Minibinder design against a bacterial DUF4186 domain-containing protein

Target sequence (possibly one domain of the protein): MFTTAQERKNALSKSKFRSRFFLSPEDIEYIKKASWPVIRSHAYDFIAQRVAPKHPENDGRQTPYAGHPVFKAQHATATCCRGCLAKWYGIPKGRMLTRGEVDMVVVAIVEWLEEHVGKNKVLPEKKSENQVPELQATFW

Starting binder, 63 residues: QNELDFFDEEFFDEFKDFKENFEYYKTNPKRKRISERDYQEFKKMFLEMKKLYLEVLEKRKQQ

Modelled complex:
């Protein structure tokens, strides 16, 4: 169990799965167009609706792997399901998340996004085709 | 060692879930709910993770 947020963040960077998530150019454009307050609102809604309930409907599969940059952040921060919250955050299954726990989870998500929006991993693609910057927020 | 075991087991569990999800979408009508761009990103990630998974398995055989 991790004793500080920084210790947990360091451990997440060592995860062979969690450390592979990144923001695509389309994700970055979506965030810039939506603004941070809107992105934070989306993260709160996803956590409150999909993860916070005592018995989430798709237990173990609460969060899609794609369709919104918040979903990628959730997998990267291990805030994607109740099992992950128990393992990485010490938040027990079998009860609803407290308001403080929801707030903490949303902070972790937004911090990951902020760090990765400024981090340019975009390949030097020619961009010869005009690609419309669209991000589908789909619930799978 | 304890730290190493934690990360290896975490990776195995997450890769298994990710692989099952990818295999499901590859062969199932629900794949239509994922854009072609997102599907190609999943495929790339799956191939990279599979390579790493085999490397971890080989490391464990040599213990």
């Amino acid at each position: 169990m991790f004793t500080t947020a920084q210790e947990r963040k360091n451990a997440l960077s060592k995860s062979k799965f969690r450390s592979r998530f990144f923001l695509s150019p389309e994700d970055i454009e979506y965030i810039k167009k939506a603004s941070w307050p809107v992105i934070r609102s989306h993260a709160y809604d996803f956590i409150a609706q999909r993860v916070a309930p005592k018995h989430p409907e798709n237990d173990g599969r609460q969060t899609p792997y794609a369709g919104h940059p918040v979903f990628k952040a959730q997998h990267a921060t291990a805030t994607c399901c109740r099992g992950c919250l128990a393992k990485w955050y010490g938040i027990p299954k079998g009860r609803m998340l407290t308001r403080g726990e929801v707030d903490m989870v949303v902070v972790a998500i937004v911090e990951w996004l902020e760090e990765h929006v400024g981090k340019n991993k975009v390949l030097p693609e020619k961009k010869s085709e005009n690609q419309v910057p669209e991000l589908q927020a789909t619930f799978w | 060692q304890n730290e190493l075991d934690f990360f290896d087991e975490e990776f195995f569990d997450e890769f298994k879930d990710f692989k099952e999800n990818f295999e499901y979408y590859k062969t199932n009508p629900k794949r239509k709910r994922i854009s072609e761009r997102d599907y190609q990103e999943f495929k790339k990630m799956f191939l990279e993770m599979k390579k790493l998974y085999l490397e971890v398995l080989e490391k464990r055989k040599q213990q």

The site combines exposed aromatics (target F17, F21, Y65, W88) with basic residues (target K16, R18, R20, R61, K87). The binder meets it with two helices joined by a loop. All structures and binding effects here are computed, not measured. Each mutant is compared with the baseline, the best design so far, and residues are the binder's unless marked as the target's.

1. F18A with R37K is predicted to weaken binding. In the baseline, F18 in helix 1 rests against target F17 and Y65, and R37 in helix 2 touches target E26. The mutant cannot be placed reliably, perhaps because alanine leaves the aromatic patch uncovered. Neither substitution is kept.

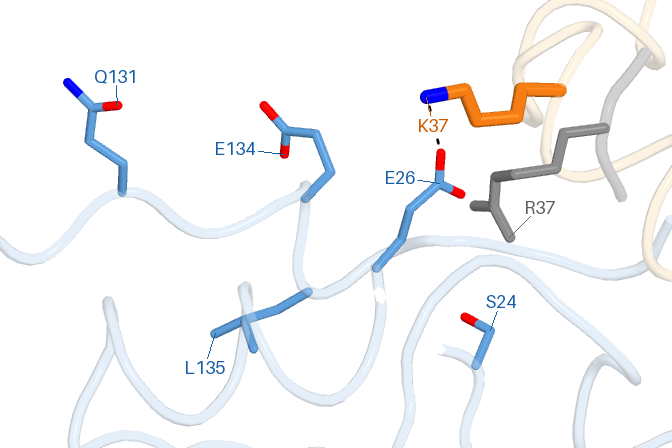
R37K near target S24 and E26, with the old side chain gray, the new one orange and target residues blue. In every panel, a dashed line is a polar contact in that particular model; the text goes by what most predictions agree on, which may be fewer bonds.

2. F7M with R37K leaves predicted binding about unchanged, and the baseline stays. In helix 1, methionine covers target A11 and K14 as phenylalanine did, while K37 leaves target E26 and only grazes target V132. That R37K is tolerated here suggests F18A caused the earlier loss.

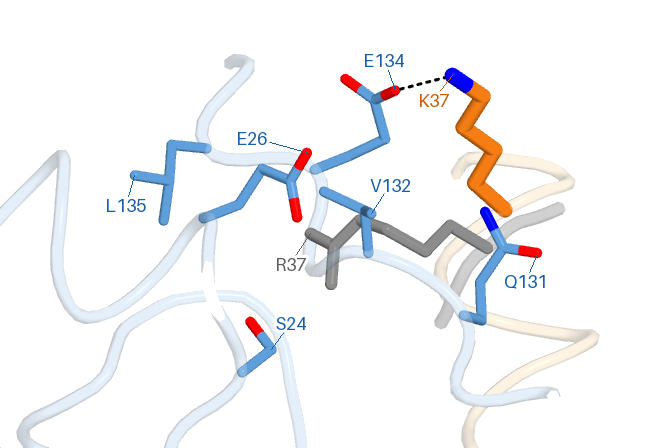
R37K near target E26 and V132.

3. F11E with E20D, both in helix 1, performs like the baseline in silico and is not adopted. E11 trades nonpolar contact with target K16 and F17 for a hydrogen bond to that lysine's backbone, and D20 keeps the salt bridge to target R61. The binder shifts, and new salt bridges may offset the contacts F7 loses.

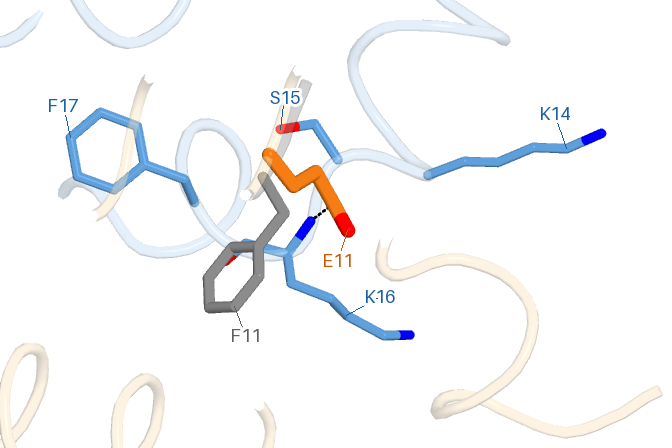
F11E beside target K16 and F17.

4. With D17N and F42W, the modelled interaction hardly changes, so the baseline stands. Position 17 in helix 1 still only brushes the target. In helix 2, W42 keeps target Y65 but loses target A66, so a larger aromatic seems acceptable without adding anything.

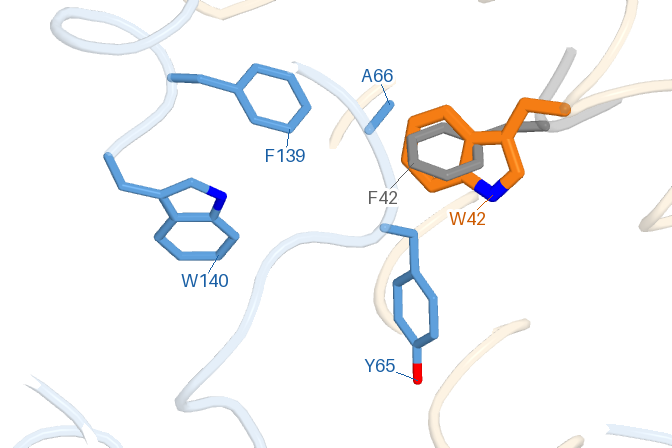
F42W beside target Y65 and A66.

5. I34M with E41K is predicted to improve binding and becomes the baseline. In the loop, I34 had no lasting contact, whereas the longer methionine reaches target A66 and W140. In helix 2, K41 lies against target F22, which glutamate only skimmed. F42 also gains target F21, F22 and K72. Broader nonpolar contact probably helps, though neither substitution is isolated.

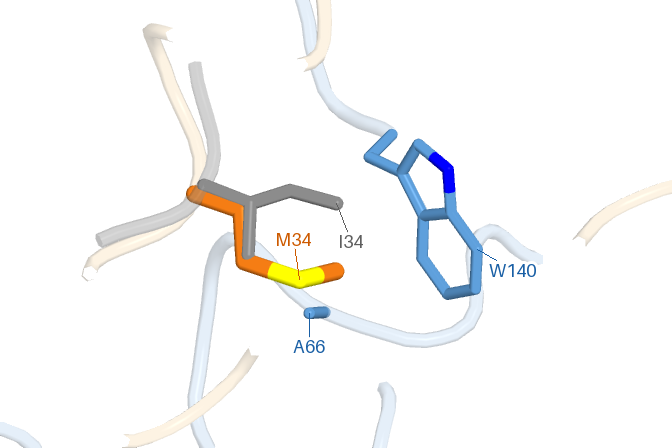
I34M near target A66 and W140, with the old binder laid onto the new pose.

6. F18R with F42E is predicted to destabilize the complex severely and is discarded. The two phenylalanines covered target F17, F21, F22 and Y65 between them, and no dependable pose remains. Burying charges against this aromatic surface is probably costly.

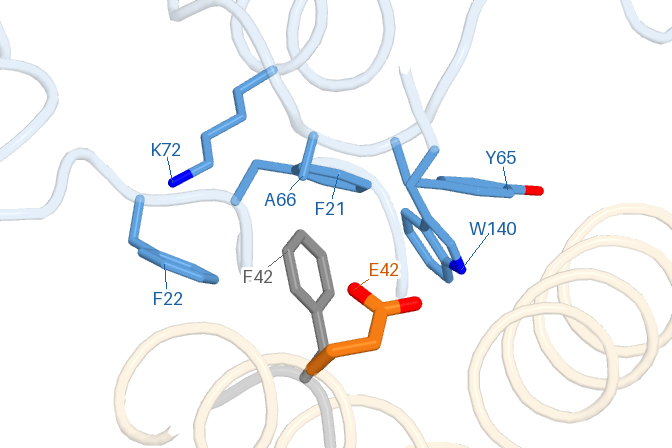
F42E amid target F21, F22, Y65 and K72, with the mutant laid onto the baseline pose.

7. D17L with D38N underperforms in silico and is dropped. L17, like the aspartate, only grazes target G60 and Y65. In helix 2, N38 escapes the like charge of target D27 but gives up a salt bridge to target K72, touching target W140 instead. The binder shifts and E20 loses target R61, so missing salt bridges may explain the decline.

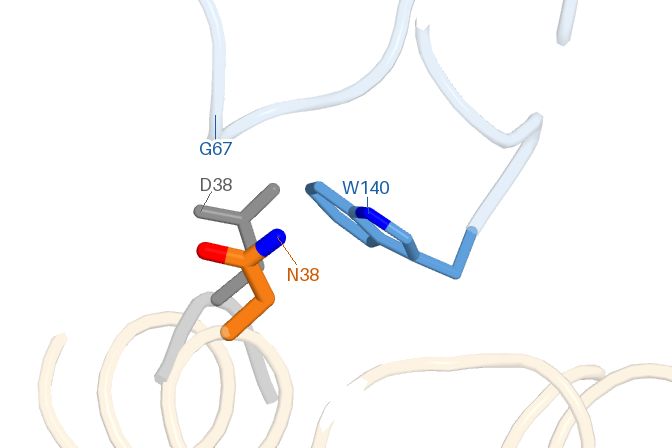
D38N near target G67 and W140, with the old binder laid onto the new pose.

8. E10F with N21Y, both in helix 1, is predicted to impair binding greatly, and the baseline stays. E10 had a hydrogen bond to target S15, a salt bridge to target R18 and contact with target W88, while N21 sat against target Y65. The mutant finds no trustworthy pose. Phenylalanine cannot replace those polar bonds, and tyrosine may crowd its spot.

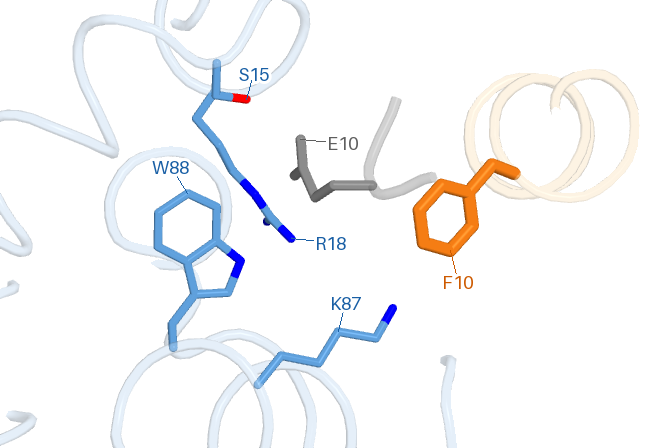
E10F among target S15, R18, K87 and W88, with the mutant laid onto the baseline pose.

9. The modelled interaction gets weaker with F22Y and K41P, and neither is kept. Y22 in helix 1 loses a faint contact with target W140, and P41 no longer reaches target F22. Proline may distort helix 2, which would fit the shifted pose and the broken bridge from D38 to target K72.

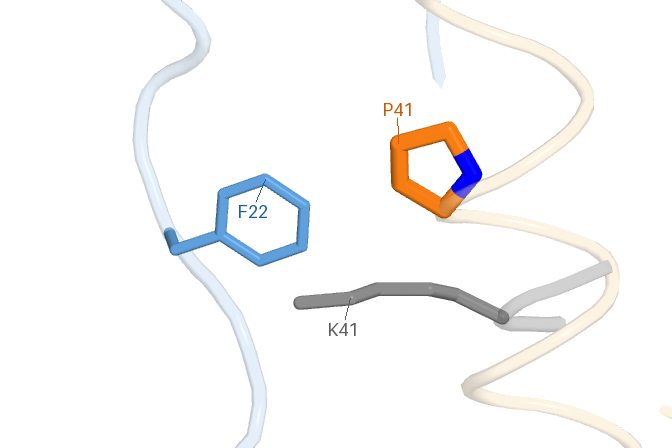
K41P near target F22.

10. L52T alone is predicted to weaken binding sharply and is rejected. L52 in helix 2 lay against target K16, and without it the binder has no reliable placement. The short, polar, beta-branched threonine probably covers the lysine's hydrocarbon stem poorly and may also loosen the helix.

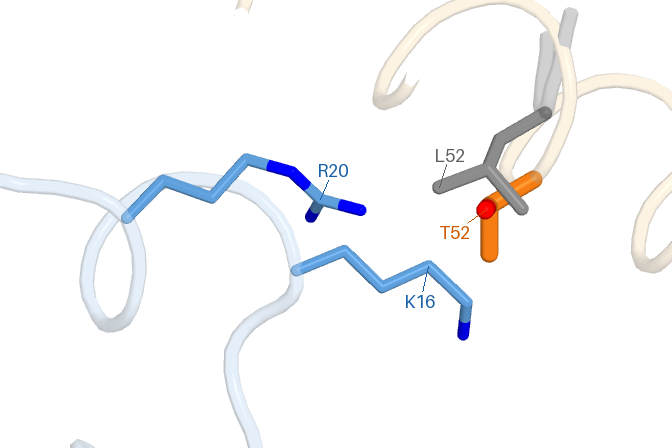
L52T near target K16 and R20, with the mutant laid onto the baseline pose.

11. D38G with F42A underperforms by a wide margin in silico and is set aside. The pair removes the salt bridge to target K72 and the ring nestled among target F21, F22, Y65 and A66. No credible pose emerges. A cavity at 42 and a helix-weakening glycine could both contribute.

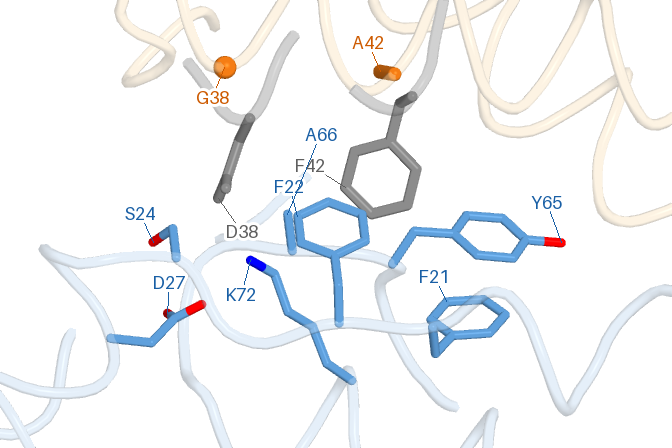
F42A and D38G near target F22, D27, Y65 and K72, with the mutant laid onto the baseline pose.

12. F7Y with F11L, both in helix 1, is predicted to stabilize the complex and becomes the baseline. Y7 stays against target K14, reaches target S15 and hydrogen-bonds to the backbone of target A11. L11 loses contact with target K16, while E10 gains a hydrogen bond to target W88. The new polar bonds plausibly help, though the substitutions are not separated.

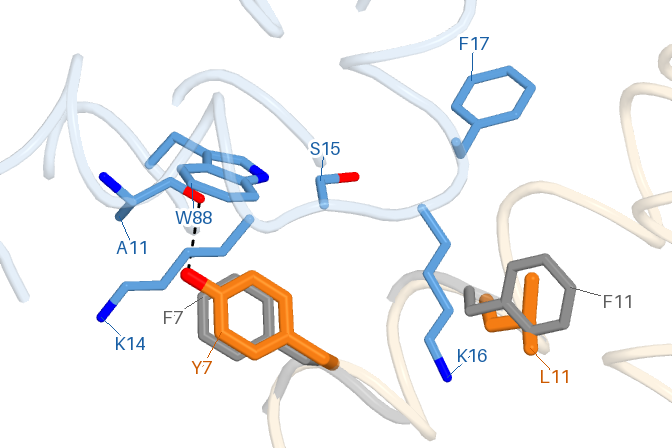
F7Y and F11L near target A11, K14, S15 and K16.

13. N21D with Y39F is predicted to impair binding, so both are dropped. D21 touches target Y65 as asparagine did, and position 39 in helix 2 has no stable target contact either way. These local contacts do not explain the result, although F6, M34 and R37 lose contacts elsewhere.

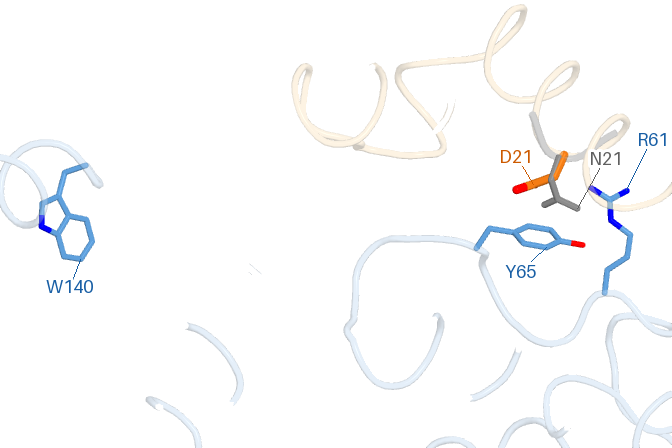
N21D near target R61, Y65 and W140.

14. With M45Y and E48Y in helix 2, the modelled interaction gets much weaker, and the baseline stands. Y45 keeps target F17 and F21 and hydrogen-bonds to the former's backbone, but loses target R20. Y48 replaces a salt bridge to that arginine with a hydrogen bond and side-chain contact. The binder shifts and F18 loses target F17, suggesting the rings are too bulky together.

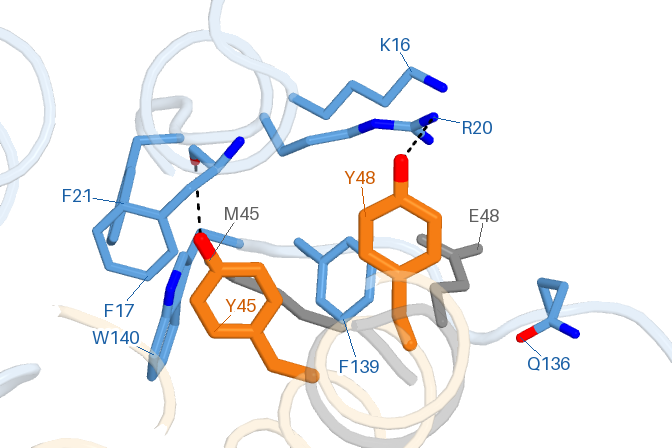
M45Y and E48Y near target F17, R20 and F21.

15. F12V with D17M, both in helix 1, outperforms in silico and becomes the baseline. Position 12 stays clear of the target. M17 lies along target R61, which asparagine and leucine did not reach, perhaps because methionine is longer. M49 also gains target K16 and R20, while E10 loses its hydrogen bond to target W88. The share of each substitution is unknown.

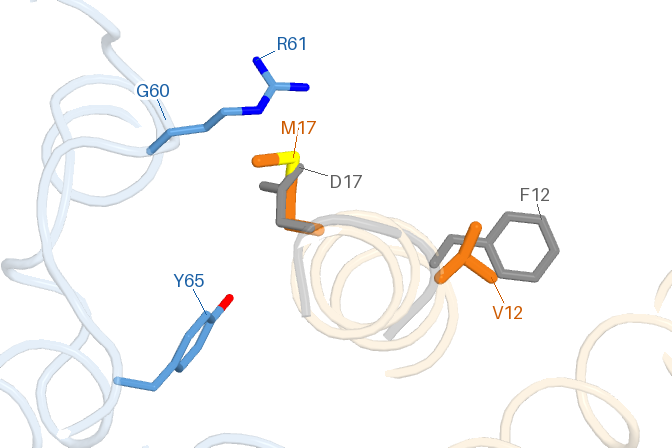
D17M and F12V, shown with target G60, R61 and Y65.

16. M49L alone is predicted to strengthen binding and is kept. In helix 2, leucine retains target F17 and R20 but loses target K16, and F42 regains target A66. The contacts explain little, though the less flexible leucine may fit more snugly.

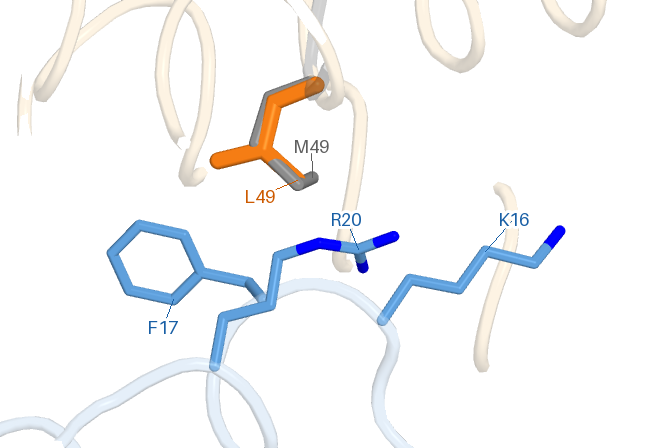
M49L near target K16, F17 and R20.

Mutant 16 is the overall best, with a confidently modelled interface and predicted binding far better than the start. It carries F7Y, F11L, F12V, D17M, I34M, E41K and M49L.

Final sequence: QNELDFYDEELVDEFKMFKENFEYYKTNPKRKRMSERDYQKFKKMFLELKKLYLEVLEKRKQQ

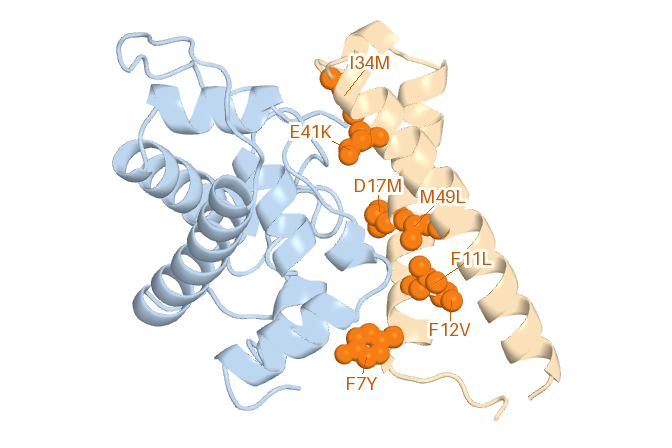
The final complex, with the target pale blue, the binder pale orange and side chains that differ from the start as orange spheres.

The predictions favor a nonpolar center: aromatics at 18 and 42 over target Y65 and its neighbors, methionine at 45 and leucine at 49 against target F17 and R20, and leucine at 52 on target K16. Around it, they favor acids at 10, 20, 38 and 48, paired with target R18, R61, K72 and R20 respectively. At the edges, the favored design has Y7 bonded to the target backbone and long side chains at 17, 34 and 41 reaching target R61, W140 and F22. Most of this evidence comes from paired substitutions, so individual roles are inferred.

The predictions argue against small or charged residues at 18 and 42, threonine at 52, and proline or glycine in helix 2. They also disfavor added aromatic bulk at 10 and 21, or at 45 and 48, where it comes at the expense of a salt bridge.